# Nanobody design against the chitobiose-specific EIIA component

The target is the PTS system N,N'-diacetylchitobiose-specific EIIA component.

Target sequence: MDLEEQVMGIIINAGQSRSLCYEALRSAKAGDFSEADAKMHEAQHYAREAHLVQTQLIEADEGEGKTKMTLIMVHAQDHLMTSILAKELVTELIDLYRRH

Starting nanobody, numbered sequentially along the chain: EVQLVESGGGLVQTGGSLRLSCTASGSNSSFLTVGWYRQVPGTQYELVAGILFGSTKVYEDSVKGRFTISRDNAKNTLYLQMNSLKPEDTGMYYCAGLNSATGLVSWGQGTQVTVSS

Computed backbone of the complex, before any changes:
């Protein structure tokens, strides 16, 4: 699998995780916590898929700079990190709505 | 809200051709990162072809030289020209794109491609 395929996979899987997090938050705001939890579980799947590709790139680099860093790689990492942050924040927001 | 709609699938013989279309509708949005995925039931989605950041074309190894991705920005439409089709190309083909205004991914409902022996 070449680098551009890996970048596409990271971006799309991270974006799908982010989309599901927003759907989960909307469900929690409407009081449907069962649906919110289901959407967050699904979001976790896509986040893990994107993270697996990142892990493969890190392992191939071996800490020696063997994996060249391009601008498209930087953008892919930004999408991954923002999706992880979104999932963490949405988890806390759902908990907040659940207690109210 | 942005909606992606695929068309152009169908039944074709080995060696034949199909052209898939994916049209984006809704608010004035830009899909700079967009592509085609396919799935055979019981398997994971696999990237077939994509456009990264508006210009860089990506092809999965098994389709290189046979498939061509292109887009018409005026029509908000992504195309996949599929030539020299093989039974292994059979599957449900989905269009997916990252909406640059929201950072969210949209998926179409899929169009079936069936390649007979």
């Amino acid at each position: 699998m070449d680098l551009e395929e890996q970048v596409m996979g990271i971006i799309i899987n991270a974006g799908q995780s982010r989309s599901l997090c927003y759907e989960a938050l909307r469900s929690a705001k409407a009081g449907d916590f069962s649906e919110a939890d289901a959407k967050m579980h699904e979001a976790q799947h896509y986040a893990r898929e994107a993270h697996l590709v990142q892990t493969q790139l890190i392992e191939a680099d071996e800490g020696e700079g063997k994996t060249k860093m391009t601008l498209i790689m930087v953008h892919a990492q930004d999408h991954l990190m923002t999706s992880i942050l979104a999932k963490e924040l949405v988890t806390e927001l759902i908990d907040l709505y659940r207690r109210h | 809200e942005v909606q992606l709609v695929e068309s152009g699938g169908g039944l074709v013989q080995t060696g034949g051709s199909l052209r898939l279309s994916c049209t984006a509708s809704g608010s004035n949005s830009s899909f700079l990162t967009v592509g085609w995925y396919r799935q055979v039931p019981g398997t994971q989605y696999e990237l077939v072809a994509g456009i990264l950041f508006g210009s860089t074309k990506v092809y999965e190894d098994s389709v290189k030289g046979r498939f061509t991705i292109s887009r018409d920005n005026a029509k908000n439409t992504l195309y996949l020209q599929m030539n020299s089709l093989k039974p292994e190309d059979t599957g449900m083909y989905y269009c997916a794109g990252l909406n640059s205004a929201t950072g969210l991914v949209s998926w179409g409902q899929g169009t079936q491609v069936t390649v007979s022996s």

All structures and binding changes described here are computed predictions, not laboratory measurements.

## CDR2 and its neighbors

The first mutant combines Leu52 to Phe in CDR2 with Leu104 to Tyr in CDR3, and the calculation strongly disfavors it. In the starting design, Leu52 rests against the target's Glu4, Val7 and Met8, and Leu104 against its Arg18, Ser19 and Tyr22. The mutant has no reliable pose, so its contacts cannot be read. Either aromatic ring might crowd a surface that accommodates leucine. The starting design remains the current lead.

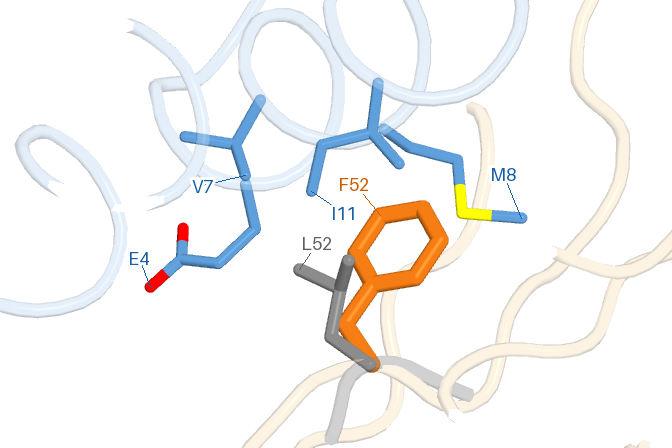
Leu52 to Phe, laid onto the earlier pose near target Glu4, Val7, Met8 and Ile11, with the old side chain gray, the new one orange and target residues blue. Throughout, dashed lines are the polar contacts of just the one model drawn; only those that persist from model to model count as bonds in the text.

Leu52 to Met with Phe53 to Ser, both in CDR2, is predicted to be tolerated, with no real gain. The flexible methionine keeps the leucine's partners and also reaches the target's Ile72. Phe53 lies against the target's Ile11, Ile72 and His75, whereas serine only grazes Ile72. Elsewhere, the binder's Val105 picks up target Gln16, and its Trp107 loses target Ile12. Gains and losses may cancel, and neither substitution is kept.

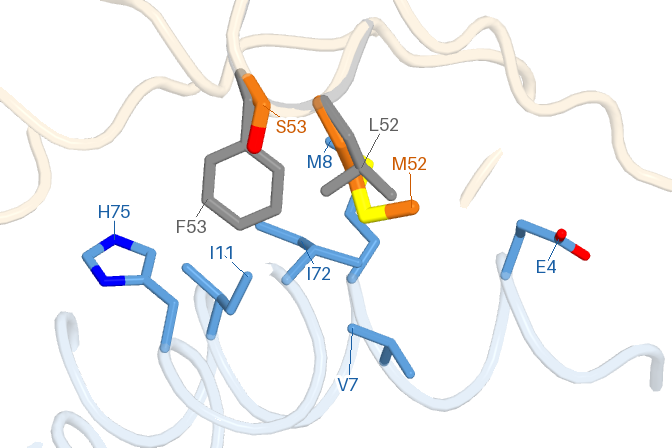
Leu52 to Met and Phe53 to Ser, with target Glu4, Val7, Met8, Ile11, Ile72 and His75.

Phe53 to Lys, on its own, is also predicted to be tolerated. Lysine gives up the target's Ile11 but still lies along Ile72 and His75, and the binder's Leu52 now reaches Ile72 too. Lysine's hydrocarbon stem can probably stand in for part of the ring, so an aromatic residue appears unnecessary here. The current lead is unchanged.

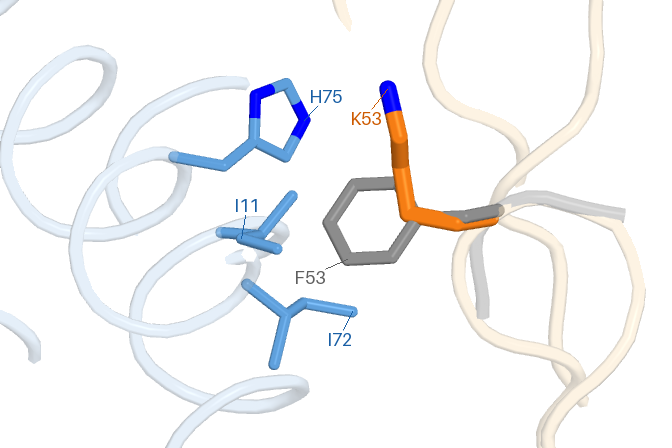
Phe53 to Lys beside target Ile11, Ile72 and His75.

Pairing Phe53 to Ile with Val58 to Ser in CDR2 is predicted to be severely damaging, and the pair is dropped. Val58 normally sits against the target's Glu4 and Glu5, and serine offers less nonpolar surface to their stems. Isoleucine, meanwhile, puts a branch close to the loop's backbone. Either could matter, but there is no dependable model of the complex to tell them apart.

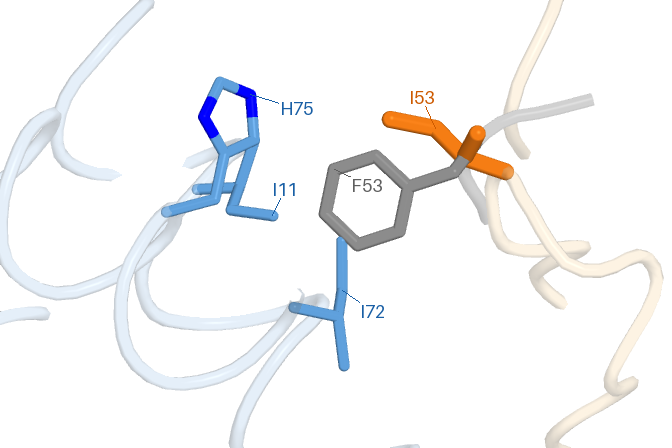
Phe53 to Ile with target Ile11, Ile72 and His75.

The calculation disfavors Thr33 to Val in CDR1 together with Phe53 to Ile, though less severely. Thr33 touches the target's Met8, and valine has nearly the same shape without the hydroxyl. Again the binder cannot be placed with confidence, and the current lead stands. Isoleucine at position 53 is common to both disfavored pairs, which makes it suspect, but it is never tested alone.

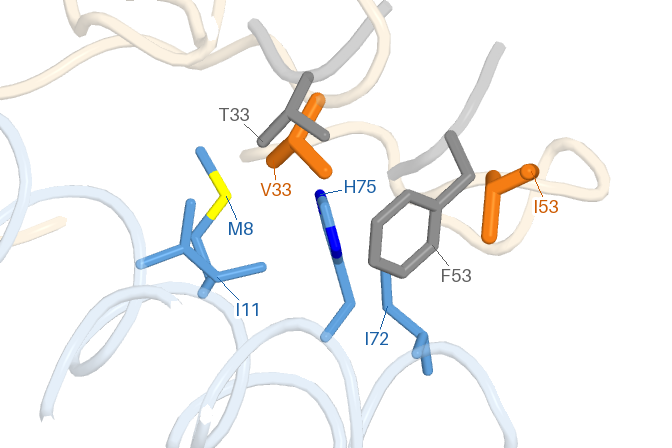
Thr33 to Val and Phe53 to Ile, with target Met8, Ile11, Ile72 and His75.

Val34 to Ile in CDR1 plus Phe53 to Arg leaves predicted binding essentially unchanged. Either residue at position 34 only brushes the target's Met8. Arginine retains His75 from the phenylalanine's partners, and the binder's Trp107 slips off target Ile12. Position 53 evidently accepts quite different chemistry, although this mutant offers no gain and is not carried forward.

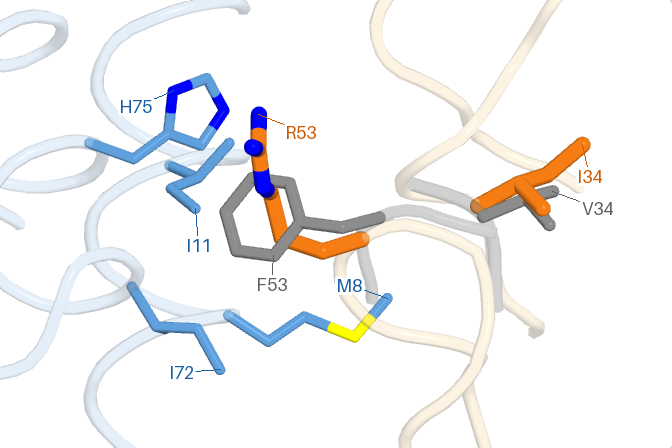
Val34 to Ile and Phe53 to Arg, with target Met8, Ile11, Ile72 and His75.

## Binder residues facing Met8 and Gly15

Gly35 to Val in CDR1 with Val105 to Phe in CDR3 is strongly disfavored by the calculation and set aside. Gly35 just skims the target's Met8. Val105 sits against target Ile12 and Gly15, and its backbone hydrogen-bonds to Ser19. Both substitutions add bulk facing the target helix and could push it away, though with no trustworthy pose this is only an inference.

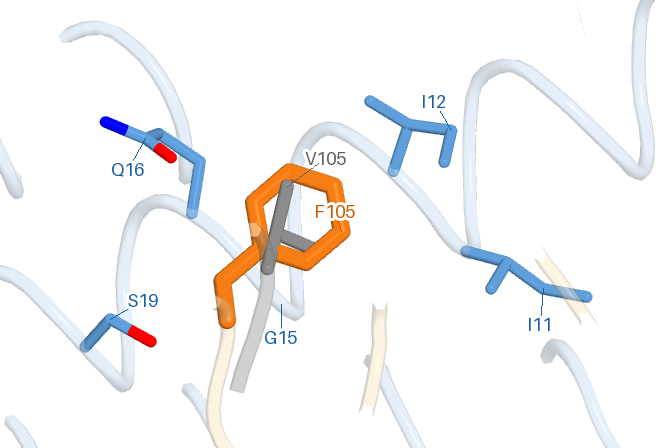
Val105 to Phe near target Ile11, Ile12, Gly15, Gln16 and Ser19.

A mutant carrying Leu52 to Val and Val105 to Lys is likewise predicted to be very damaging. Valine may be too short to cover the target's Glu4, Val7 and Met8 as leucine does. Lysine brings a long, charged chain to the nonpolar spot at target Ile12 and Gly15. No convincing complex emerges, the blame cannot be divided, and the current lead stays.

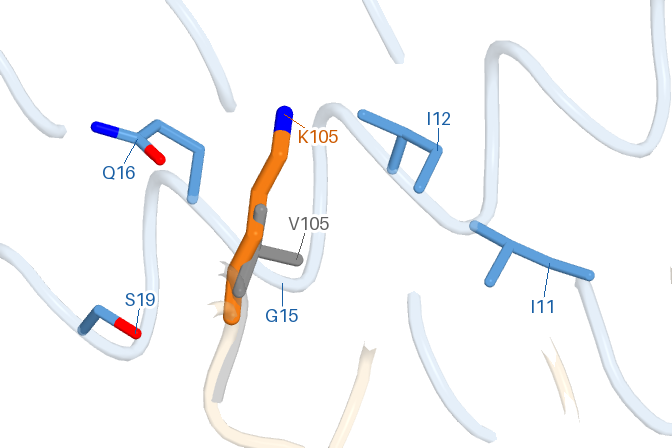
Val105 to Lys near target Ile11, Ile12, Gly15, Gln16 and Ser19.

Leu52 to Phe alone is strongly disfavored and is discarded. The leucine's packing against target Glu4, Val7 and Met8 gives way to an uncertain pose. Since methionine is tolerated here in a double mutant, the likely problem is the width and rigidity of the ring. This substitution is enough to account for the first mutant's result, leaving the effect of Leu104 to Tyr unknown.

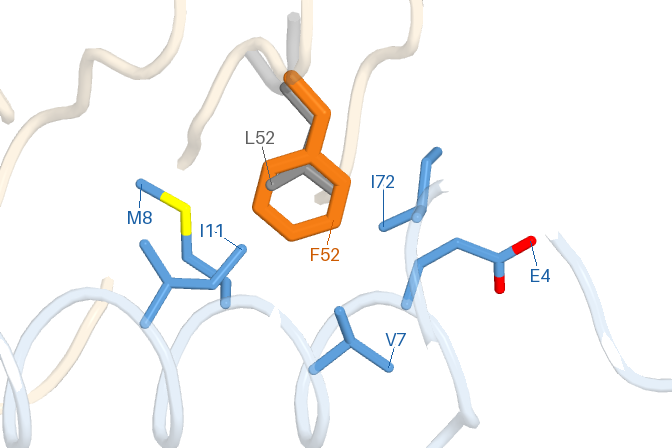
Leu52 to Phe among target Glu4, Val7, Met8, Ile11 and Ile72.

For Gly50 to Tyr in CDR2, the predicted damage is also large. The glycine makes only glancing contact with the target's Met8, and the tyrosine mutant yields no reliable arrangement. A sparse contact need not mean spare room: the absence of a side chain may be what lets Met8 settle against the binder. Gly50 is retained.

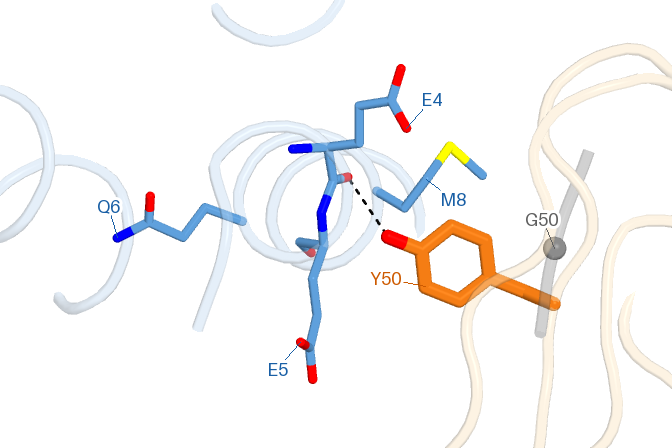
Gly50 to Tyr near target Glu4, Glu5, Gln6 and Met8.

## CDR3 between Gly15 and the target histidines

Leu98 to His with Val105 to Ala, both in CDR3, is predicted to be advantageous and becomes the current lead. Histidine keeps the leucine's contacts with target Ile11 and His79. Alanine lets go of target Ile12, rests on Gly15 and Gln16, and preserves the backbone hydrogen bond to Ser19. It also gains a backbone-to-backbone hydrogen bond with Gly15.

A glycine leaves a helix's backbone exposed, and a small residue opposite may let the loop approach closely enough to use it. Neither substitution is tested separately, however, so the credit belongs to the pair.

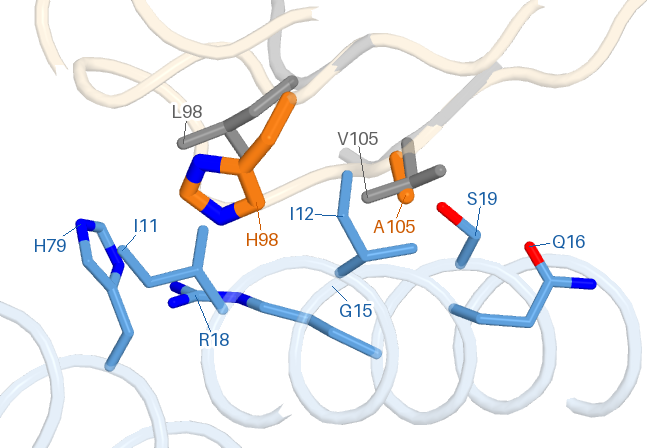
Leu98 to His and Val105 to Ala, with target Ile11, Ile12, Gly15, Gln16, Arg18, Ser19 and His79.

The calculation favors Ser100 to Glu in CDR3, which is added to the current lead. Serine scarcely reaches the target's His75 and His79. Glutamate hydrogen-bonds to both and packs against His75, while the binder's Phe53 gains contact with target Val7. A carboxylate is a good acceptor for histidine ring NH groups, and the longer side chain plausibly brings it within range.

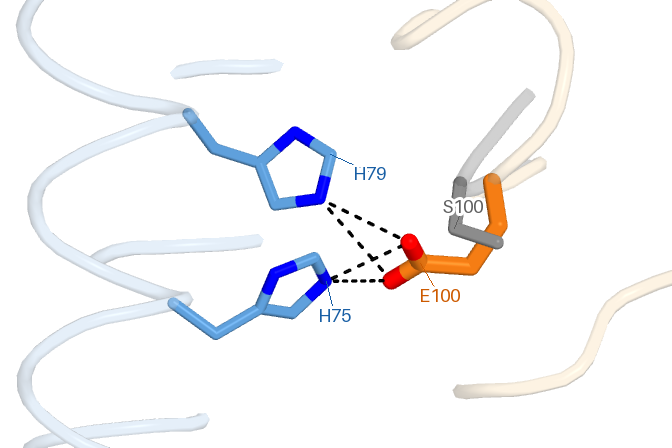
Ser100 to Glu with target His75 and His79.

## The CDR2 and CDR3 sides of the interface

Phe53 to Leu together with Thr56 to Ile, both in CDR2, is predicted to be advantageous, and this mutant takes over as the current lead. Leucine loses target Val7 but holds Ile11, Ile72 and His75. Where threonine barely meets the target's Glu4, isoleucine packs against both Glu4 and Ile72. The binder's Thr33 also gains target Ile11 and Ile12. Broader nonpolar coverage is a reasonable explanation, though the two contributions are not separated.

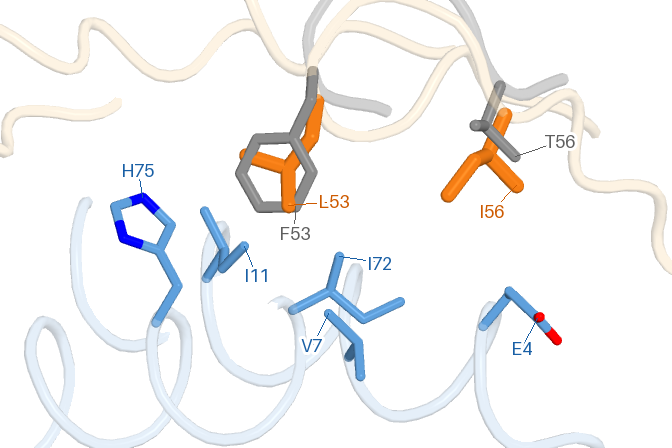
Phe53 to Leu and Thr56 to Ile, with target Glu4, Val7, Ile11, Ile72 and His75.

Ala105 to Asp in CDR3 is disfavored by the calculation, so alanine stays. Aspartate keeps the contacts with target Gly15, Gln16 and Ser19, adds Ile12 and hydrogen-bonds to the Gln16 backbone. The binder's His98 also gains a hydrogen bond to target His79. However, the backbone bond to Gly15 disappears, and the binder's Trp107 loses target Ile12. Those losses, and the cost of partly burying a charge, probably outweigh the new contacts.

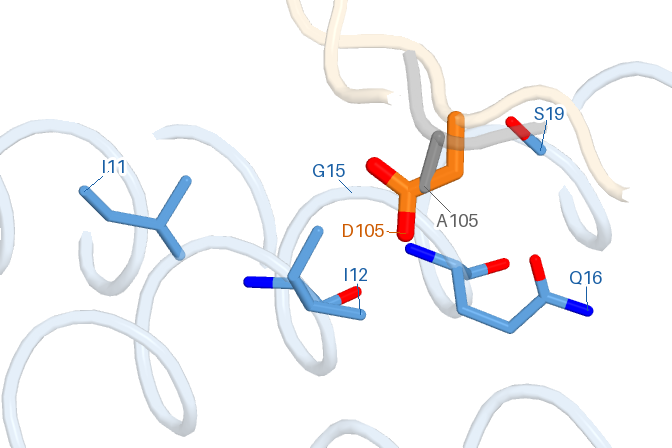
Ala105 to Asp with target Ile11, Ile12, Gly15, Gln16 and Ser19.

His98 to Asp in CDR3 is predicted to be severely damaging and is not kept. Aspartate still touches the target's Ile11 but loses His79. The disruption spreads: the binder's Thr33 parts from target Ile11 and Ile12, and its Leu53 from Ile11. Leucine and histidine both span Ile11 and His79, so a short, charged side chain seems poorly suited to this site. Nearness to a target histidine is evidently not reason enough to introduce an acid.

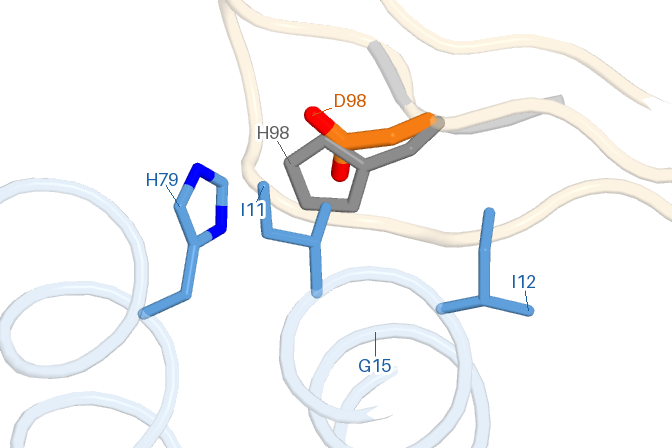
His98 to Asp with target Ile11, Ile12, Gly15 and His79.

Val58 to Leu in CDR2 is predicted to be tolerated, without improving on the current lead. Leucine keeps the target's Glu4 and Glu5 and extends to Met8. In exchange, the binder's framework Tyr37 loses target Ile12, and its Ile56 loses target Ile72. The extra reach appears to redistribute the packing, and valine is retained.

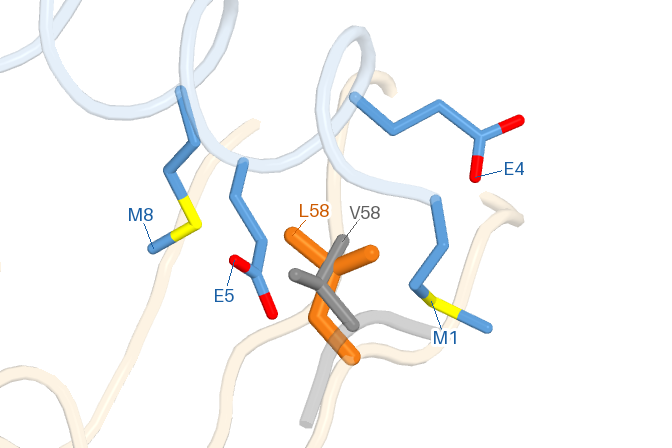
Val58 to Leu with target Met1, Glu4, Glu5 and Met8.

## What the target wants from a binder

The best design carries Phe53 to Leu, Thr56 to Ile, Leu98 to His, Ser100 to Glu and Val105 to Ala. The calculation favors it over the start by a large margin and models its interface confidently.

Final sequence: EVQLVESGGGLVQTGGSLRLSCTASGSNSSFLTVGWYRQVPGTQYELVAGILLGSIKVYEDSVKGRFTISRDNAKNTLYLQMNSLKPEDTGMYYCAGHNEATGLASWGQGTQVTVSS

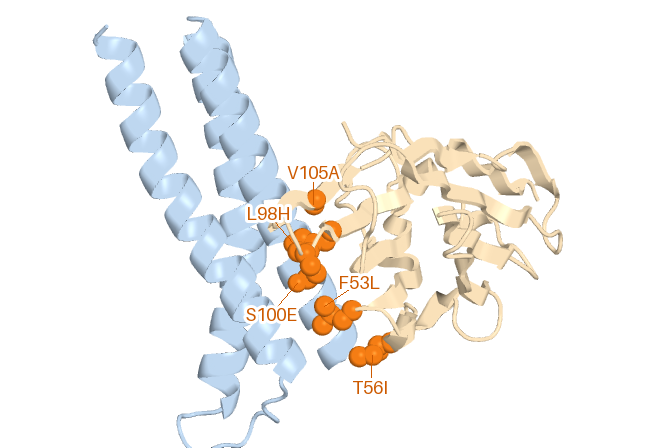
The final complex, with the target pale blue, the binder pale orange and the side chains that differ from the start as orange spheres.

The predictions favor close, largely nonpolar packing along the target's Val7, Met8, Ile11 and Ile12, extending to Ile72 and the stems of Glu4 and Glu5. The binder supplies this through Thr33, Leu52, Leu53, Ile56 and Val58, helped by framework Tyr37, Leu47 and Trp107. Position 52 suits leucine or, apparently, methionine. Position 53 is more permissive, while 58 accepts valine or leucine.

In CDR3, the predictions favor glutamate at 100 to bridge the target's His75 and His79, and histidine or leucine at 98 to span Ile11 and His79. Position 105 appears to need a small, uncharged residue that lets the backbone bond to target Gly15 and Ser19. Leu104 covers target Arg18, Ser19 and Tyr22, and Trp107 hydrogen-bonds to Gln16.

The clearest things to avoid, according to the calculation, are phenylalanine at 52, tyrosine in place of Gly50, and aspartate at 98 or 105. Isoleucine at 53 and added bulk at 35, or phenylalanine or lysine at 105, also warrant caution, although they appear only in disfavored pairs.